The target is limonene-1,2-epoxide hydrolase from Nocardia seriolae.

Target sequence: MSTTPETRTVIENYIRAMLARFDTTAPITQEVHGVLADGDRAVAEWTTRATTAAGEEYVNDVVITFRVTGGRIAEAREHFDTAYAARLLFNAG

Starting minibinder sequence: SNDLLPALYAAKLLLVKIMKKYPGEKDADKIIKITMKRIKKKFPNLTKKDIKLIKSILRVMFDSFPPTGTLTPEGNGKELDPDV

Computed backbone of the complex, before any changes:
């Protein structure tokens, strides 16, 4: 039974930890647009940007829905255009 | 490197599969090692810096989710699944 402030804190801490792993020499940026929390559920939205080996711009909008229990992420479902990602990142060349 | 982003997507999916295969395993290094062995085979041109980054992301995930937690890409992400 996670309260809205507790849920928001858990998710914001997770996002901060993830973002901290990328540095300015990594070819990937993440622009976080926000976190919404209501009870034990949350939604985070961001845009991932990268430049492919061929010099193409990869831009994908990501939404993750979360459920938080006991200060931990019990469930996360990540949504983005996987066909675009596969075409540009896996089939490029 | 050229393969960092696709390798990262594949590693996140594979980590979830490996965690489900070994429920209750608390040794993050063991689970991450198993995951990365597969990733290095599929993406042999990853640099040491790339591997270190991927491992650190996987560690944040492992620490944030209970051993039976769930992370699902939109549409099951068949296009990104390292097993397909």
């Amino acid at each position: 039974m996670s309260t809205t402030p507790e849920t928001r804190t858990v998710i914001e801490n997770y996002i901060r930890a993830m973002l901290a792993r990328f540095d300015t020499t990594a070819p990937i940026t993440q622009e976080v647009h926000g976190v919404l929390a209501d009870g034990d559920r949350a939604v985070a939205e961001w845009t991932t940007r990268a430049t492919t080996a061929a010099g193409e711009e990869y831009v994908n909008d990501v939404v993750i829905t979360f459920r938080v229990t006991g200060g931990r992420i019990a469930e996360a479902r990540e949504h983005f255009d996987t066909a675009y990602a596969a075409r540009l990142l896996f089939n490029a060349g | 490197s050229n393969d960092l982003l696709p390798a990262l997507y594949a590693a996140k999916l594979l980590l979830v599969k490996i965690m489900k295969k070994y429920p209750g395993e608390k040794d993050a290094d063991k689970i991450i090692k198993i995951t990365m062995k597969r990733i290095k085979k599929k993406f042999p041109n990853l640099t040491k810096k790339d591997i270190k980054l991927i491992k650190s992301i996987l560690r944040v995930m492992f620490d944030s989710f209970p051993p039976t937690g769930t992370l699902t890409p939109e549409g099951n992400g068949k296009e990104l699944d390292p097993d397909v």

Every structure and binding effect here is inferred by computation, not observed.

Problem: What is the predicted net effect on binding of giving the starting design P6W+I57F? The binder's P6 rests against target L89 and F90, and its I57 against target M18, R21 and F22.

Solution: A net loss, so the start remains the working design. W6 trades target L89 for A85, and F57 loses target R21. The rings may be too bulky, though neither mutation is tested alone.

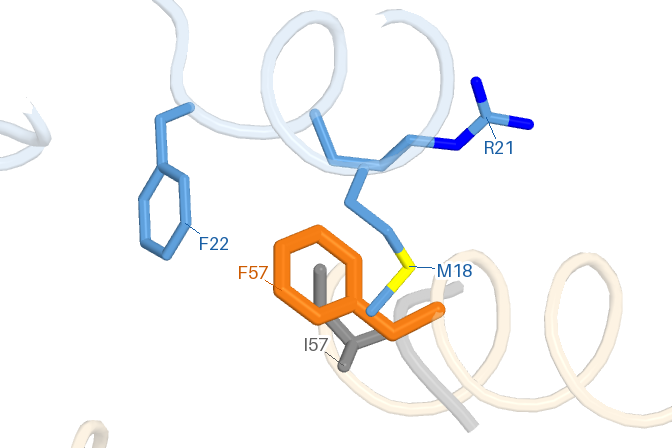
I57F beside target M18, R21 and F22, with the old side chain gray, the new one orange and target residues blue. These views use one predicted model apiece and draw its polar contacts as dashes; only those that persist from model to model count as bonds in the text.

Problem: Would dropping P73K from the panel mean missing a better binder? P73, on the binder's strand, only grazes target E78.

Solution: No, predicted binding is about the same, and proline stays. K73 reaches target E78 and F80, but forms no salt bridge with the glutamate. Added contact need not pay.

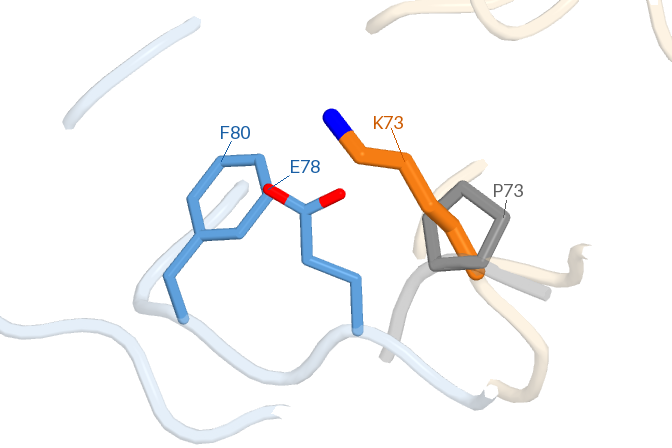
P73K beside target E78 and F80.

Problem: Suppose we swap in P6V+G24K. Is that an upgrade? P6 touches target L89 and F90 from the binder's first helix, while G24 lies in a loop without lasting target contact.

Solution: Yes, a predicted upgrade, and this variant becomes the working design. V6 keeps both partners, and K24 still makes no consistent contact. The binder's N2 gains target T52 and a hydrogen bond to A53, while binder Y9 loses its bond to target Y58. Replacing proline may steady the helix, but the two mutations share the credit.

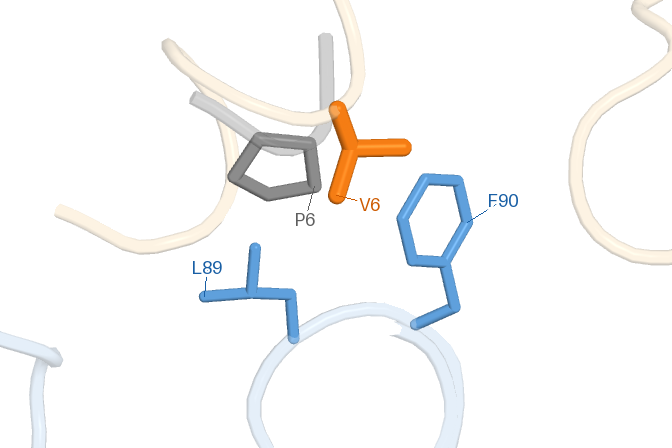
P6V beside target L89 and F90.

Problem: True or false: G69F+L71F boosts affinity. The binder's loop residue G69 brushes target I73 and A74, and its strand residue L71 lies against target A76 and E78.

Solution: False; predicted affinity falls. F69 contacts target I73, E75 and A76, and F71 keeps the leucine's partners. However, binder F65 loses target A76 and binder P66 loses target I73, suggesting that the added bulk displaces existing packing.

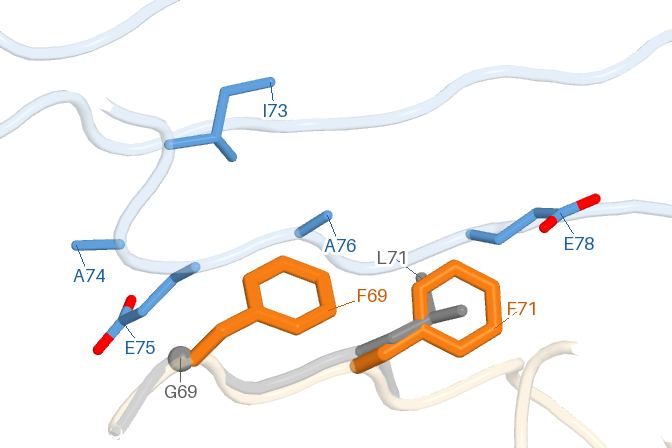
G69F+L71F beside target I73, A74, E75, A76 and E78.

Problem: Is the effect of F65H+L71N on affinity positive, negative or null? The binder's F65 nestles against target Y14, I73 and A76, with a backbone hydrogen bond to R72, and its L71 meets target A76 and E78.

Solution: Strongly negative in the prediction, which yields no reliable bound arrangement. Making both side chains more polar probably weakens the hydrophobic cover over target A76.

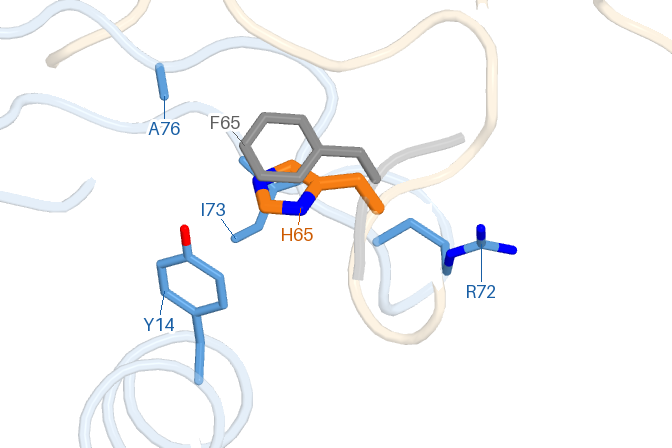
F65H, laid onto the earlier design's pose, beside target Y14, R72, I73 and A76.

Problem: What net effect does L71V have on binding? It shortens the binder leucine that touches target A76 and E78.

Solution: A predicted net loss. V71 hardly reaches target A76 and no longer meets E78. Valine is hydrophobic and suits strands, but it seems too short here.

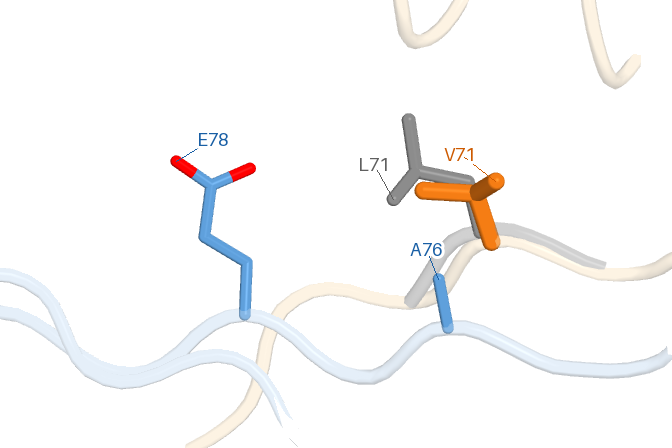
L71V beside target A76 and E78.

Problem: If we discard G69F+E79I, do we miss a better binder? G69 skims target I73 and A74, and the binder's loop residue E79 touches target A86.

Solution: No, binding is predicted to decline. F69 spreads across target I73 through A76, and I79 contacts target F90 instead of A86. Binder F65 and P66 lose the same contacts as in the other G69F variant, which points toward crowding by F69 without proving it.

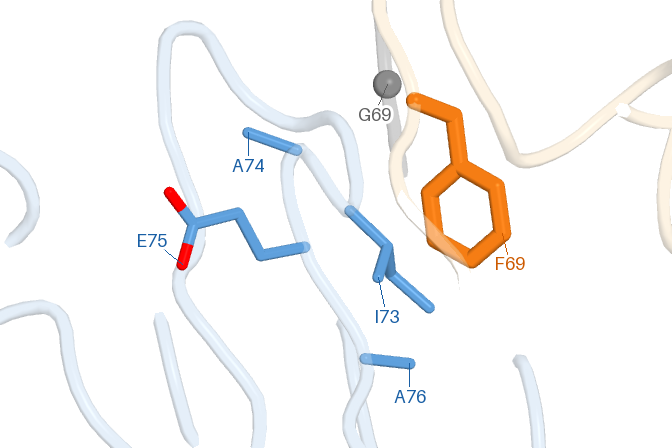
G69F beside target I73, A74, E75 and A76.

Problem: Would swapping in L5V+F62Y be an upgrade? The binder's L5 sits among target I28, A50, Y58 and L89, while F62, in its third helix, just brushes target R72.

Solution: No, the prediction is a wash, and neither is kept. V5 retains only target I28 and L89, and Y62 has no stable partner. Gains elsewhere, including a salt bridge from binder E74 to target R77, may compensate.

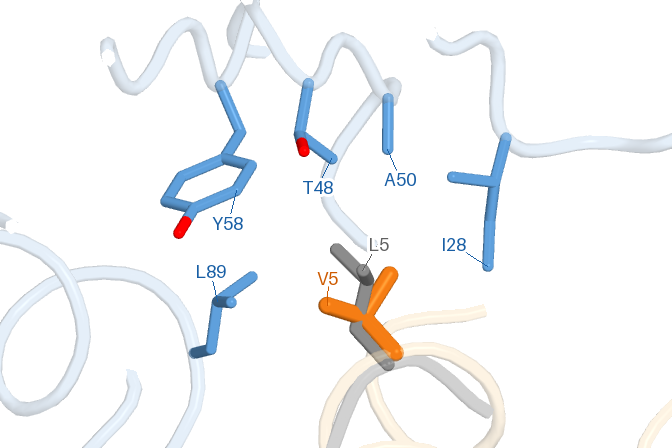
L5V beside target I28, T48, A50, Y58 and L89.

Problem: True or false: V6W+T70L raises affinity. The binder's V6 touches target L89 and F90, and its T70 pairs backbone to backbone with target A74 and A76.

Solution: False; computed affinity goes down. W6 keeps both partners, but L70 loses its backbone bonds, and binder L71 and T72 let go of target A76. Threonine favors strands more than leucine does, so frayed pairing is a plausible cause, although tryptophan at position 6 now appears in both of its variants alongside a loss.

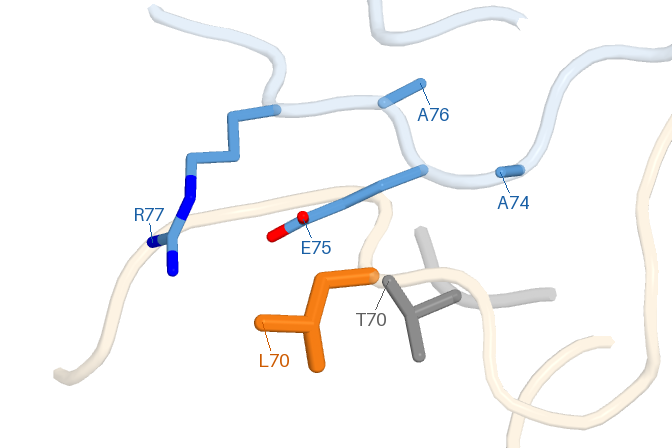
T70L beside target A74, E75, A76 and R77.

Problem: Is the effect of Y9L positive, negative or null? Y9, in the binder's first helix, leans on target F80.

Solution: Strongly negative for predicted affinity. L9 makes only glancing contact with target E78 and F80. This single mutation suggests that the site needs the reach and broad face of an aromatic ring.

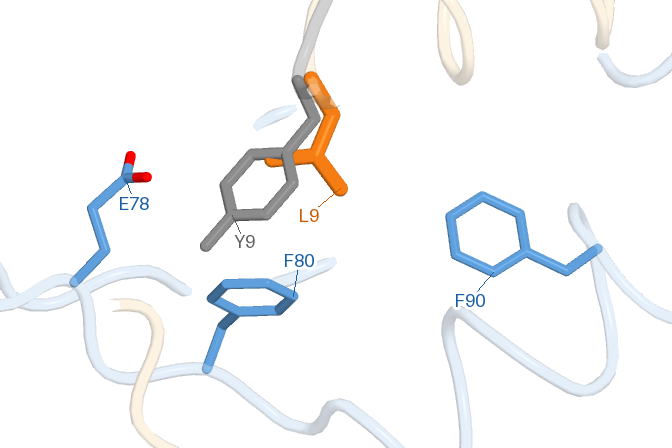
Y9L beside target E78, F80 and F90.

Problem: What is the net effect of S64L+L80F on binding? The binder's S64 touches target Y14 and forms a backbone hydrogen bond with I73, while its L80 rests on target F80 and T82.

Solution: A large predicted loss. L64 preserves the serine's contacts, the binder's new F80 meets target F80, A85 and F90, and binder V60 loses target R21. Either larger side chain could strain the fit, but the contacts do not explain so steep a fall.

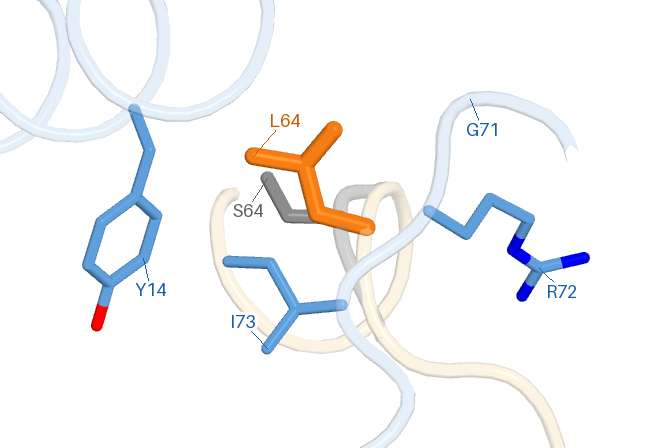
S64L beside target Y14, G71, R72 and I73.

Problem: Would leaving out F65D+T72H cost us a better binder? F65 covers target Y14, I73 and A76, and the binder's T72 pairs with the backbone of target A76 and E78.

Solution: No, predicted binding is far worse, and the model cannot place the binder with confidence. Burying a charged aspartate on a hydrophobic patch is probably costly, and histidine may also disturb the strand.

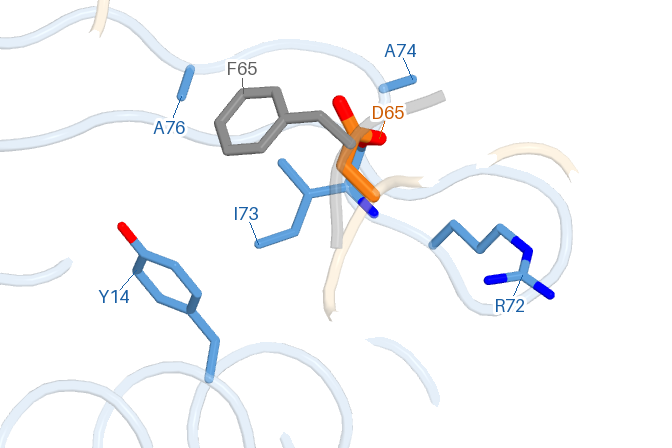
F65D beside target Y14, R72, I73, A74 and A76.

Problem: Suppose we swap in P73F, replacing the binder proline that grazes target E78. Is that an upgrade?

Solution: Yes, a predicted upgrade, and it joins P6V+G24K in the working design. F73 lies against target E78 and F80. Binder Y9 regains its hydrogen bond to target Y58, binder E74 forms a salt bridge with target R77, and the backbone of binder G75 bonds to target T82. Lysine also removed the proline and reached the same partners without benefit, so the aromatic ring beside target F80 is the likely advantage.

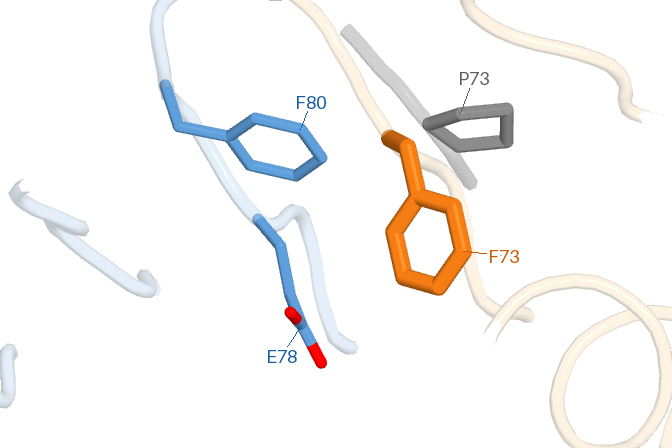
P73F beside target E78 and F80.

Problem: True or false: F65N improves affinity. In the working design, F65 contacts target Y14, I73 and A76.

Solution: False; predicted affinity drops. N65 makes a backbone hydrogen bond to target R72 but gives up the ring's packing. This isolates what the histidine and aspartate variants suggested: the patch appears to prefer a large nonpolar side chain.

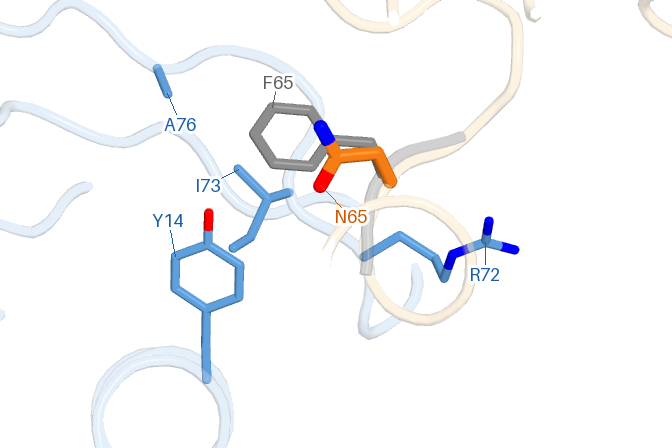
F65N beside target Y14, R72, I73 and A76.

Problem: Is the effect of L5I positive, negative or null? The binder's L5 now touches target I28 and Y58.

Solution: Null in the prediction, so leucine stays. I5 keeps both partners and adds target L89. Together with the valine variant, this suggests a site tolerant of different aliphatic shapes.

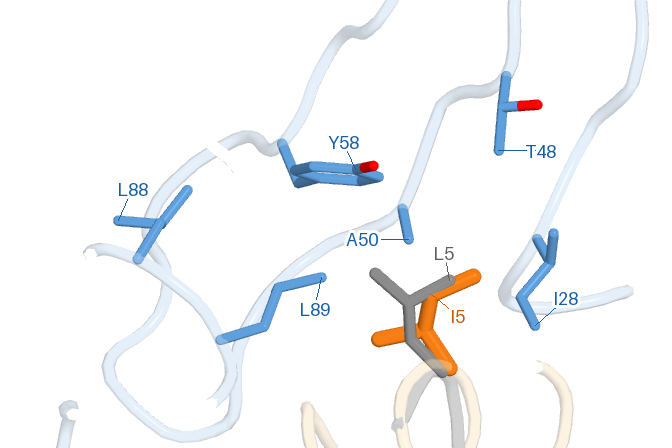
L5I beside target I28, T48, A50, Y58, L88 and L89.

Problem: What is the net effect of L8H on binding? L8, in the binder's first helix, rests against target F22.

Solution: No net effect is predicted, and the mutation is not kept. H8 touches target I28 instead, and binder L53 also loses target F22. New backbone bonds from binder N76 and G77 to target T82 replace the one from G75, so the changes may balance.

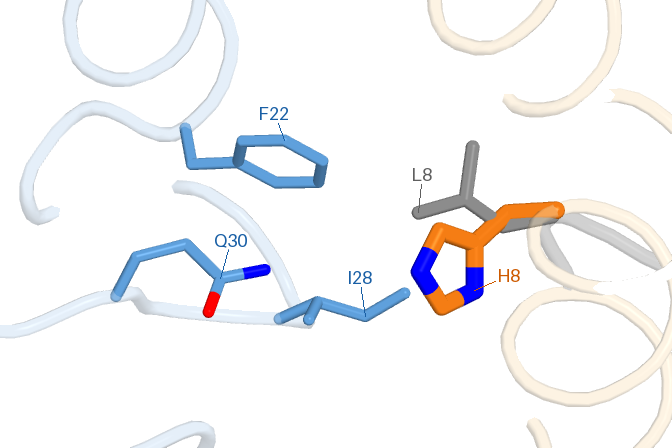
L8H beside target F22, I28 and Q30.

Problem: Would we miss a better binder by dropping T68S? The binder's loop residue T68 has only slight contact with target A74.

Solution: No, it is expected to bind about the same, and threonine stays. S68 is equally marginal, so the missing methyl group probably contributes little.

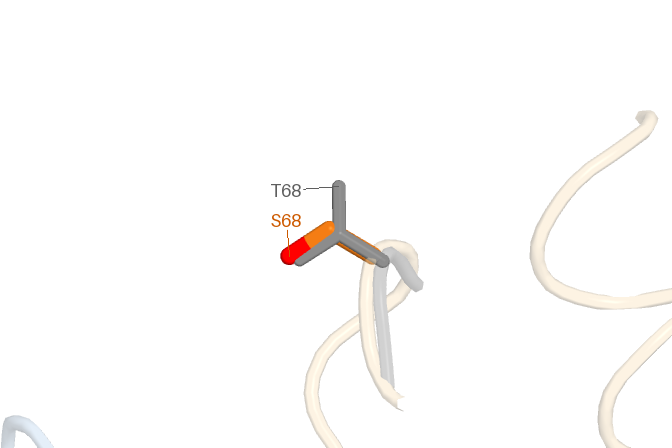
T68S, with no target residue close enough to be drawn.

The best design overall carries P6V+G24K+P73F and is predicted to bind far better than the start, with a confidently modelled interface.

Final sequence: SNDLLVALYAAKLLLVKIMKKYPKEKDADKIIKITMKRIKKKFPNLTKKDIKLIKSILRVMFDSFPPTGTLTFEGNGKELDPDV

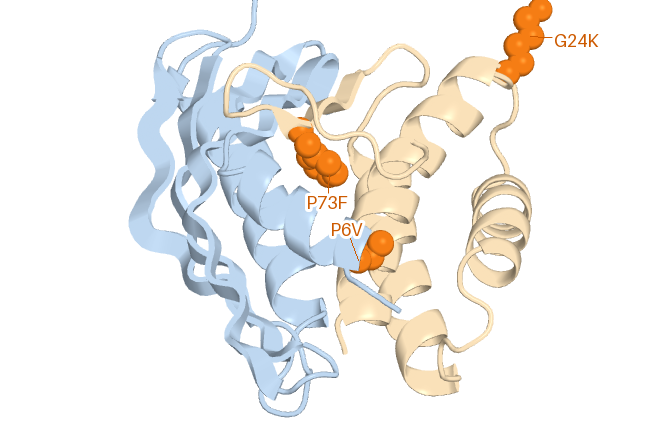
The final complex, with the target pale blue, the binder pale orange and side chains that differ from the start as orange spheres.

What does this target want? The predictions favor aromatic rings at binder positions 9 and 73 against target F80, and phenylalanine at 65 over target Y14, I73 and A76. They favor a binder strand whose T70, T72 and E74 pair with the target backbone from A74 to F80, with leucine at 71 reaching target A76 and E78. The modelled interface also rests on binder L53, I57 and V60 along the target surface around M18, R21 and F22, and on salt bridges from binder K12 and E74 to target E78 and R77, though none of these is tested singly. Valine at 6 with lysine at 24 is favored as a pair, while positions 5, 8 and 68 tolerate the changes tried.

The predictions argue against polar residues at 65, shortening 71 and removing the ring at 9. Less certainly, since these mutations come only in pairs, they discourage added bulk at 6, 57, 64, 69 and 80, and replacing the strand's threonines.